Mutating a minibinder against a Nocardioides TetR/AcrR family regulator

The target, a Nocardioides protein containing a TetR/AcrR family transcriptional regulator C-terminal domain: MAAVRHRRGDVVAKAVEVLDTYGLADLTMRRLASELDVRPSALYHHFTNKQYLLAAVADELLERSLKPVEDGPWDARLTAAATGLRESLLAWRDGAELVATVHAFGLGAEKVDDHVAVTLEDSGLNEALRRVVTRTVLHYVFGHATAEQTHLQAASAGALESGDDMSWGAGQEFTAGLALVVDGVRARVSTLA

The starting binder, 63 residues long: NKQKINQLKFIRSKLKKRAALRIVFQALITGDDNFEKVEKKQSKADKAIDEIFDYLIEKAEKQ

Co-folded model of the target and the binder:
């Protein structure tokens, strides 16, 4: 079977559109082929299996929405990196769950590791501690963003009981929790100086 | 009552998302990850979920 008119990048772009419009459960090879006006077999050349398609979608979401962190002190940069990652994950329907899952299986989204880790290069932490801090921050961001996205979807669907709204707002809670994590890192850096 | 129906619909949607991810990434572990097989399993799971929730929603509507 020869490849048809679509490049890999065109397939991934359509997959992102399907994800953001209809959600993860509707992101199938059959729907992609329909959206691209080809048979599903025409798309198999681009991806070994669906896991690699989903990994490519996760990478594309991040490429479009994850912005470089501006210069500044390491702790302000760490805070900005984590905050920007949360915003990137929440920018896309089912984005947090997809990216976190792809990352957990080691198939993609590894740019998030560097996104956080580079902020720590001038912190004074050794490489082992930088990896632990990076992993800790990523776990916090993924966990919080996934919970936020689930809650927002349940609220939007009318599935939450009266009085279960978040009076303090999920963004304010994220920021407060992140500050606790960064305070811990700062304390560790201080004991090394 | 309407909130119960909305809750059932949301849970149905959440289960379909979870099943979709589980089926895809479990296939990586087992090595049986052909696109058509994976999507067939996903379709079967969707139908089973729909059958259960159609019953539950119908029952809730009669309350």
């Amino acid at each position: 079977m020869a490849a048809v008119r679509h490049r890999r990048g065109d397939v991934v772009a359509k997959a992102v559109e399907v994800l953001d419009t209809y959600g993860l459960a509707d992101l199938t090879m059959r729907r992609l082929a329909s959206e691209l006006d080809v048979r599903p077999s025409a798309l198999y050349h681009h991806f070994t299996n669906k896991q690699y398609l989903l990994a490519a979608v996760a990478d594309e979401l991040l490429e479009r929405s994850l912005k470089p962190v501006e210069d500044g002190p390491w702790d302000a940069r760490l805070t900005a990196a984590a905050t920007g990652l949360r915003e990137s994950l929440l920018a896309w329907r089912d984005g947090a769950e997809l990216v976190a899952t792809v990352h957990a299986f080691g198939l993609g989204a590894e740019k998030v590791d560097d996104h956080v880790a580079v902020t720590l290069e001038d912190s004074g932490l050794n490489e082992a501690l930088r990896r632990v801090v990076t992993r800790t921050v990523l776990h916090y961001v993924f966990g919080h963003a996934t919970a936020e996205q689930t809650h927002l979807q349940a609220a939007s669907a009318g599935a939450l009981e009266s009085g279960d709204d978040m009076s303090w707002g999920a963004g304010q809670e994220f920021t407060a929790g992140l500050a606790l994590v960064v305070d811990g890192v700062r304390a560790r850096v201080s004991t090394l100086a | 009552n309407k909130q119960k129906i909305n809750q059932l619909k949301f849970i149905r949607s959440k289960l379909k998302k979870r099943a979709a991810l589980r089926i895809v990434f479990q296939a990586l572990i087992t090595g049986d990850d052909n696109f058509e097989k994976v999507e067939k399993k996903q379709s079967k799971a969707d139908k089973a979920i729909d059958e259960i929730f159609d019953y539950l929603i119908e029952k809730a509507e009669k309350q």

The site is mostly helical, with loops at its edges. Along the binder's first helix, Q3, N6 and Q7 meet the target's loop from G158 to E161, and F10 rests on the target's T150 to A159 stretch. Binder K14 and K17 pair with target E97 and D94, while binder L21, V24, F25 and L28 cover a patch that includes target L24, Q51, V102 and F105. From the second helix, F35 and E39 reach the region around target M29 and K50.

All structures and outcomes here are computed, and none has been checked by experiment. Each mutant is built on the best design so far, the incumbent, and compared with it.

Mutant 1. F10->Y with L28->T scores level with the incumbent, which stays. The tyrosine keeps most of the phenylalanine's packing, on target Q153, A154, A157 and A159, and hydrogen-bonds to the backbone of target T150. The binder's threonine trades leucine's packing on target Q51 and L107 for a hydrogen bond to Q51. Either both swaps are mild or their effects cancel.

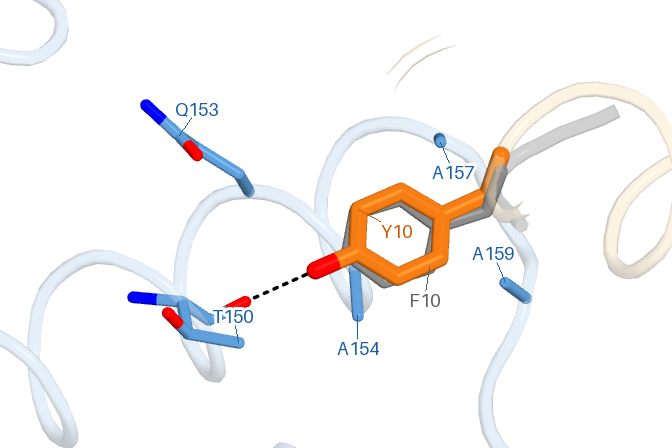
F10->Y beside target T150, Q153, A154, A157 and A159, with the old side chain gray, the new one orange and target residues blue. Each close-up shows one of several predicted models, with close polar atoms joined by dashes; the text goes by what most predictions agree on, which may be fewer bonds.

Mutant 2. A20->T, L21->K and F25->L together are predicted to diminish binding, and are dropped. The model cannot place this binder reliably, so only the old contacts offer clues. Binder A20 merely grazes the target, but L21 lies against target L24 and E97, and F25 against target Q51, T101, V102, F105 and L107. Adding a charge and shrinking the ring could each spoil this largely nonpolar patch.

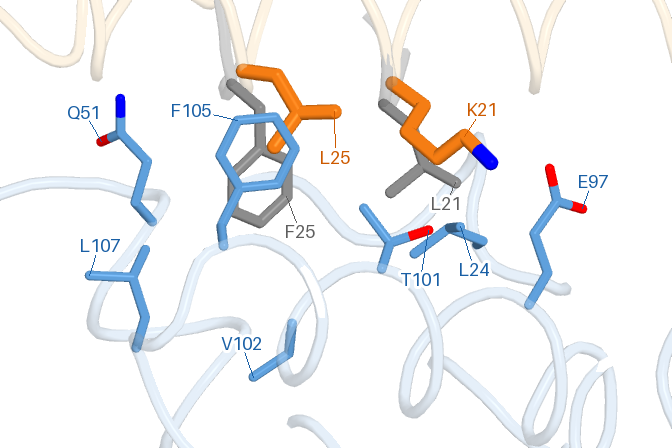
F25->L and L21->K, overlaid on the earlier pose, near target L24, E97, V102 and F105.

Mutant 3. F35->R alone scores far below the incumbent and is discarded. The binder's phenylalanine nestles among target M29, Y44, F47, N49 and K50, whereas the arginine mutant has no dependable docked structure. A flexible, positive side chain is probably a poor substitute for a ring here, especially beside the target's lysine.

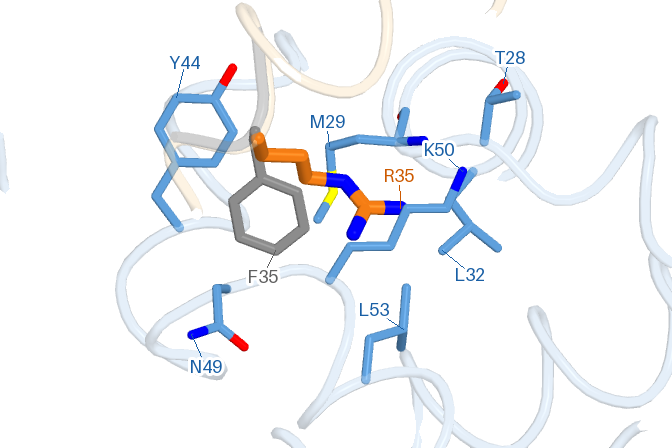
F35->R, overlaid on the earlier pose, among target M29, Y44, N49 and K50.

Mutant 4. With V38->T and E39->W, the binder is much less likely to bind, by the model, and the incumbent stands. Binder V38 only brushes target K50. E39 does more: it packs against target T28 and M29, hydrogen-bonds to the M29 backbone and forms a salt bridge with K50. The mutant's placement is uncertain, but losing the carboxylate seems the likelier cause.

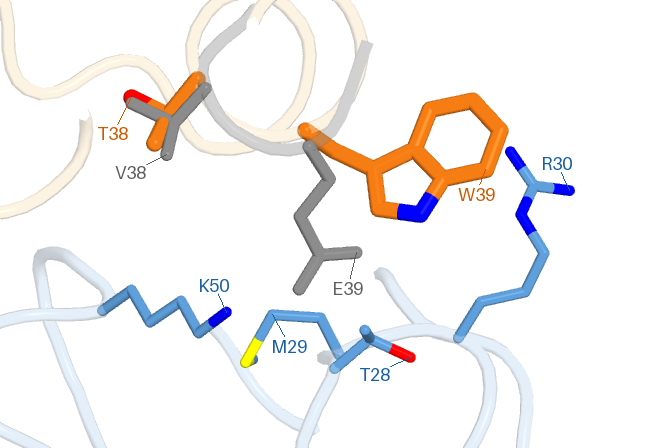
E39->W and V38->T near target T28, M29, R30 and K50.

Mutant 5. K16->N, L21->A and F25->Y are expected to reduce affinity sharply, so none is kept. No trustworthy complex emerges. Binder K16 is peripheral, but alanine would remove most of L21's reach toward target L24 and E97, and tyrosine would bring a hydroxyl toward target V102 and F105. The three effects cannot be separated.

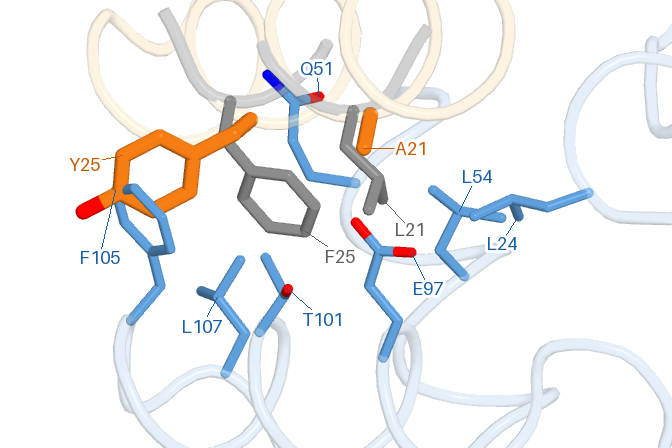
F25->Y and L21->A, overlaid on the earlier pose, near target L24, E97, T101 and F105.

Mutant 6. F25->Y with V38->P falls far below the incumbent in score and is set aside. Again the docking is unresolved. Binder V38 has little contact to lose, but proline lacks a backbone NH and could distort the helix carrying F35 and E39. The tyrosine may contribute too.

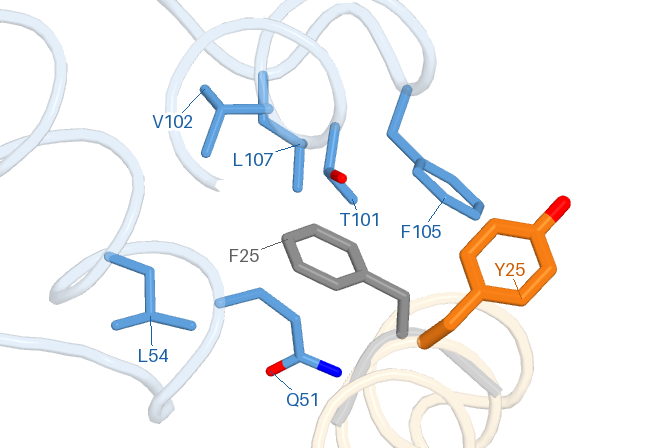
F25->Y, overlaid on the earlier pose, among target Q51, V102, F105 and L107.

Mutant 7. The single mutation E39->Q is predicted to diminish binding severely, leaving the incumbent in place. Glutamine is nearly the size of glutamate and can still hydrogen-bond, yet the model finds no convincing complex. This suggests that the negative charge itself matters, through the salt bridge to target K50 and perhaps a stronger bond to the target's M29 backbone.

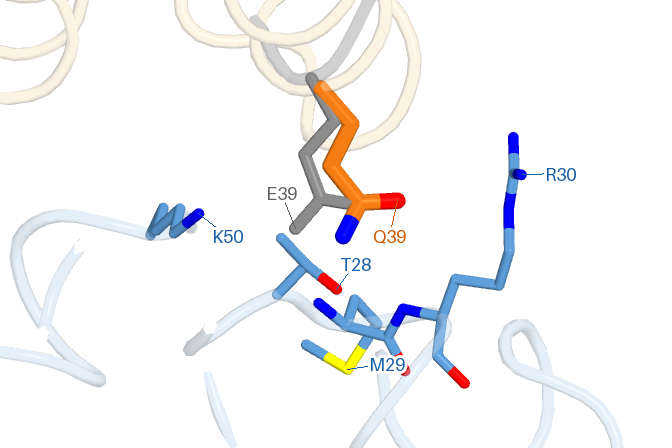
E39->Q, overlaid on the earlier pose, beside target T28, M29, R30 and K50.

Mutant 8. F10->I and F35->M make binding far less likely, by the model, and are not retained. Both replacements are hydrophobic, but each removes a flat ring, one from the surface around target A154 and the other from beside target Y44. Greasiness alone is apparently insufficient in at least one spot, though without a reliable structure we cannot say which.

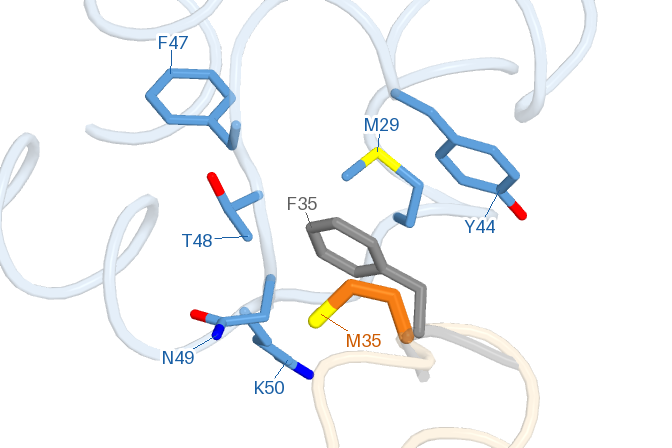
F35->M, overlaid on the earlier pose, among target M29, Y44, F47 and K50.

Mutant 9. Combining N6->L, A27->P and E39->I gives a score far below that of the incumbent, which remains. The binding geometry is unclear. Leucine cannot reproduce binder N6's hydrogen bond to the backbone of target G158, proline may bend the first helix, and isoleucine cannot pair with target K50. Given mutant 7, that last loss might suffice.

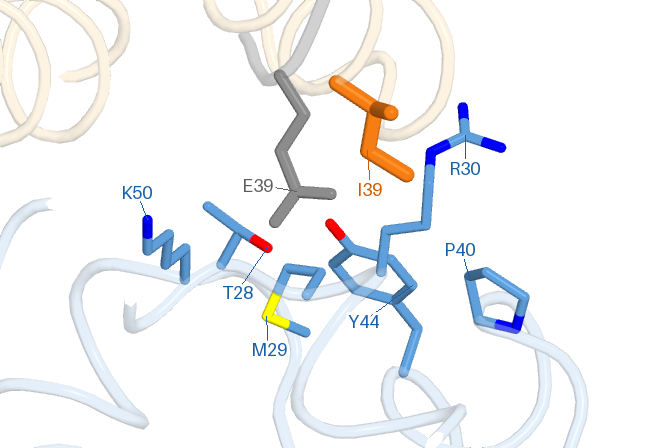
E39->I near target T28, M29, Y44 and K50.

Mutant 10. Q3->L with K17->I is predicted to boost binding, and this becomes the incumbent. Binder L3 gives up glutamine's hydrogen bond to the backbone of target L160 and instead packs along A159, L160 and E161. Binder I17 leans on target L24, abandoning lysine's salt bridge to target D94 and hydrogen bond to Q153. Added nonpolar contact may outweigh the lost polar bonds, but neither mutation can be credited alone.

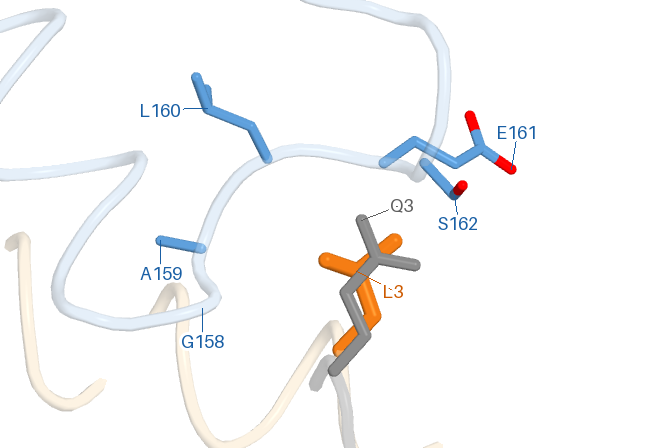
Q3->L against the target loop containing A159, L160 and E161.

Mutant 11. Q7->A and F25->Y leave expected affinity about unchanged and are not adopted. Alanine loses binder Q7's hydrogen bond to the backbone of target A159. The tyrosine retains only target F105 as a packing partner, while binder I17, V24 and L28 pick up contacts with target A25, L54 and F105, respectively, possibly compensating. Tyrosine is thus tolerable in this background, which points toward its companion mutations in mutants 5 and 6.

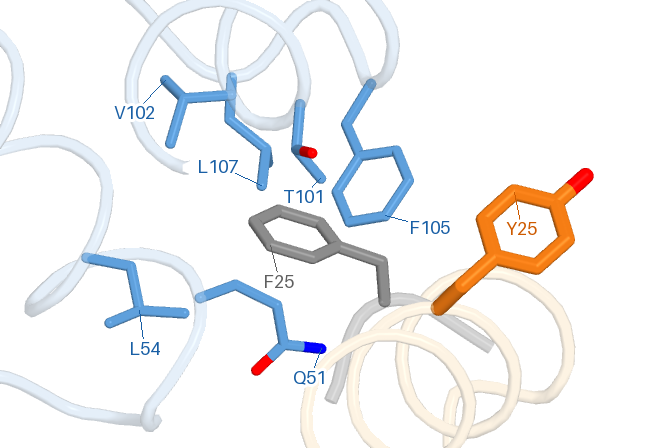
F25->Y among target Q51, T101, V102, F105 and L107.

Mutant 12. I17->Q scores above the incumbent and replaces it. Glutamine preserves the packing on target L24, extends it to D94 and hydrogen-bonds to target E97. Elsewhere, binder V24 gains target L54, while binder K14 loses its salt bridge to E97 and Q42 its hydrogen bond to target K50. This lone mutation suggests that a neutral, polar side chain suits the boundary between a leucine and acidic residues.

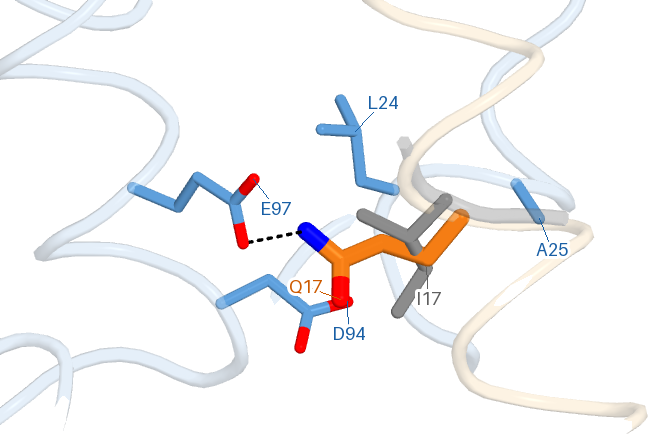
I17->Q near target L24, A25, D94 and E97.

Mutant 13. D33->N with F35->W is expected to enhance affinity, and both are carried forward. The binder's tryptophan keeps contact with target M29, Y44, N49 and K50, reaches L53 and hydrogen-bonds to the F47 backbone. Binder N33 loses aspartate's hydrogen bond to target N49. Farther away, binder K14 regains target E97, and R18 bonds to target T150. The larger ring is a plausible source of the gain, although it is not tested alone.

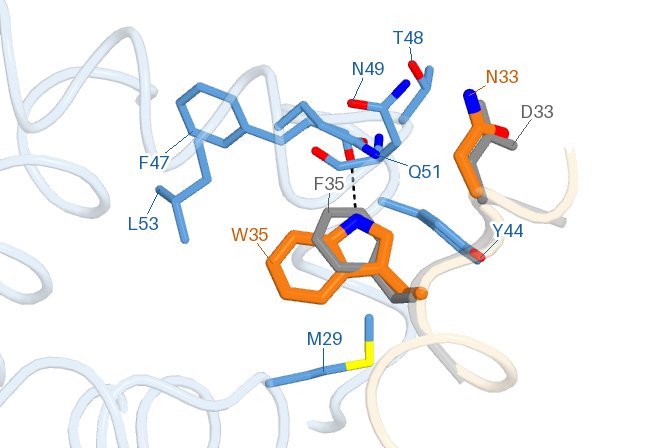
F35->W and D33->N near target M29, Y44, F47, N49 and L53.

Mutant 14. K14->Q plus K16->Y is less likely to bind, by the model, so the incumbent holds. Binder Q14 keeps a hydrogen bond to target Q153 but cannot form the salt bridge to E97. Binder R18 also loses its bond to target T150, and L21 its contact with target T101. Since binder position 16 scarcely meets target A25 with either side chain, the lost charge at 14 is the more obvious suspect.

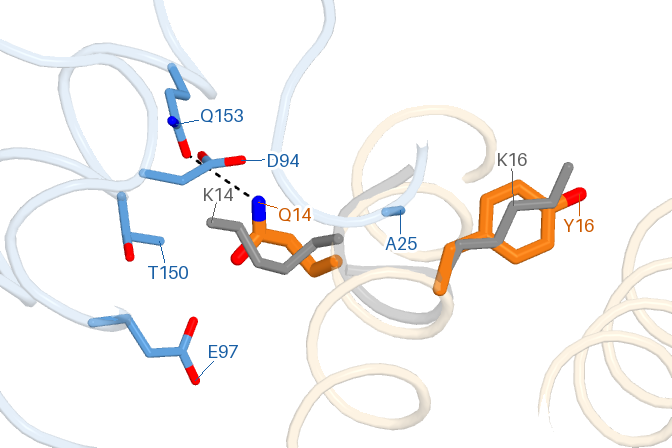
K14->Q and K16->Y near target A25, E97, T150 and Q153.

Mutant 15. Q17->K and D32->E are predicted to diminish binding greatly, and the mutant is dropped. Binder position 32 has no lasting target contact either way. Lysine at 17 restores the salt bridge to target D94 and the bond to Q153, but binder K14 shifts from target E97 and Q153 to T150, and binder R18 stops packing on E97. The lysine may be displacing its positive neighbors, though the contacts do not fully explain so large a drop.

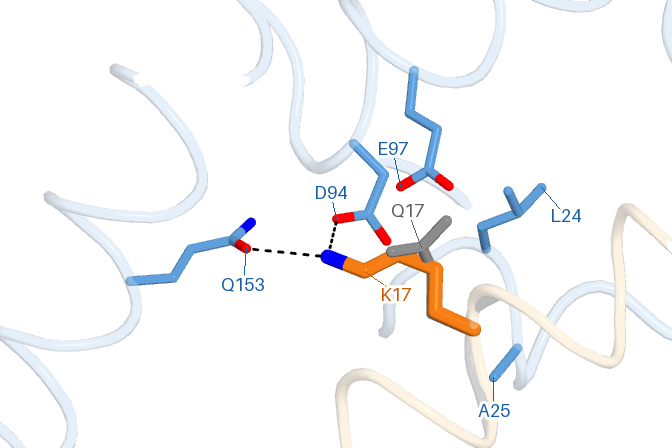
Q17->K near target L24, D94, E97 and Q153.

Mutant 16. L28->H, D32->E and E36->D together score above the incumbent and take its place. The binder's histidine hydrogen-bonds to target Q51 and packs on Q51 and L107, where leucine touches Q51 and F105. Binder E32 stays clear of the target, and D36 just grazes target Y44. Binder N33 now bonds to target N49, and W35 switches its backbone partner from target F47 to N49. Histidine may help by combining packing with polarity, but it is not isolated. The presence of D32->E here also makes Q17->K the likelier liability in mutant 15.

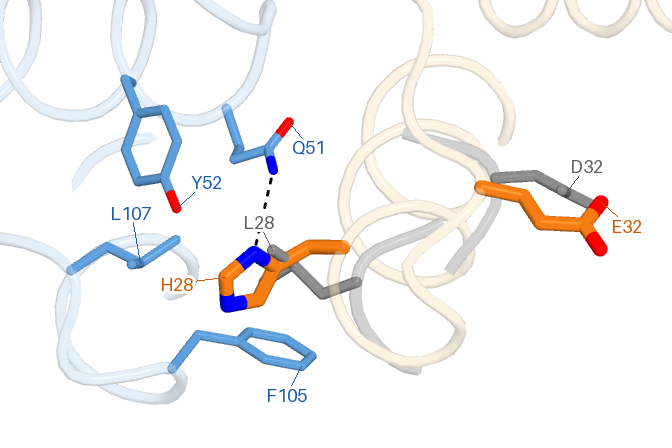
L28->H and D32->E, with target Q51, Y52, F105 and L107.

Mutant 16 is the best design overall, scoring far above the start with a confidently modelled interface. Relative to the start, it carries Q3->L, K17->Q, L28->H, D32->E, D33->N, F35->W and E36->D.

Its sequence: NKLKINQLKFIRSKLKQRAALRIVFQAHITGENNWDKVEKKQSKADKAIDEIFDYLIEKAEKQ

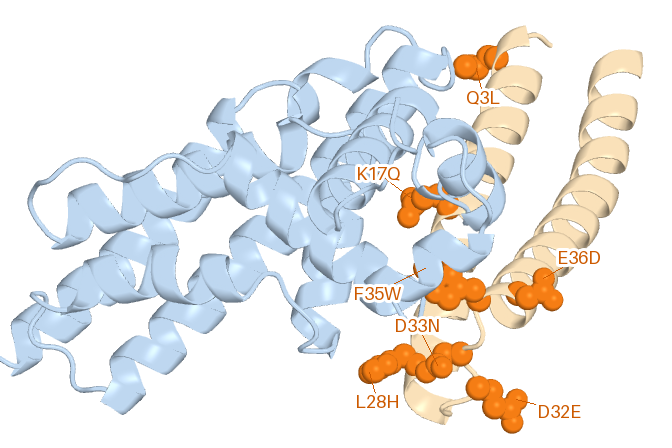
The final complex, with the target pale blue, the binder pale orange and side chains that differ from the start as orange spheres.

The predictions favor a binder with aromatic rings at positions 10, 25 and 35 and a glutamate at 39. The clearest evidence concerns the second helix, where single mutations argue for keeping E39's charge beside target K50 and against arginine at 35. Tryptophan serves there in the best design, between target M29, Y44 and L53. Binder F10 covers target A154 and A157, and F25, flanked by L21 and V24, covers the patch around target V102 and F105. Tyrosine appears tolerable at 10 and 25, with no evident gain.

Near target D94 and E97, the model prefers neutral glutamine at binder position 17, with K14 and R18 left positive. On evidence from combined mutations, it also favors leucine at 3 against the target's L160 loop and histidine at 28 beside target Q51.

The changes to avoid, by these predictions, are removing the charge at 39 and putting a positive residue at 35 or, probably, 17. Replacing the rings with aliphatic side chains, shrinking or charging L21, and placing proline within either helix also look risky, though each is seen only alongside other mutations.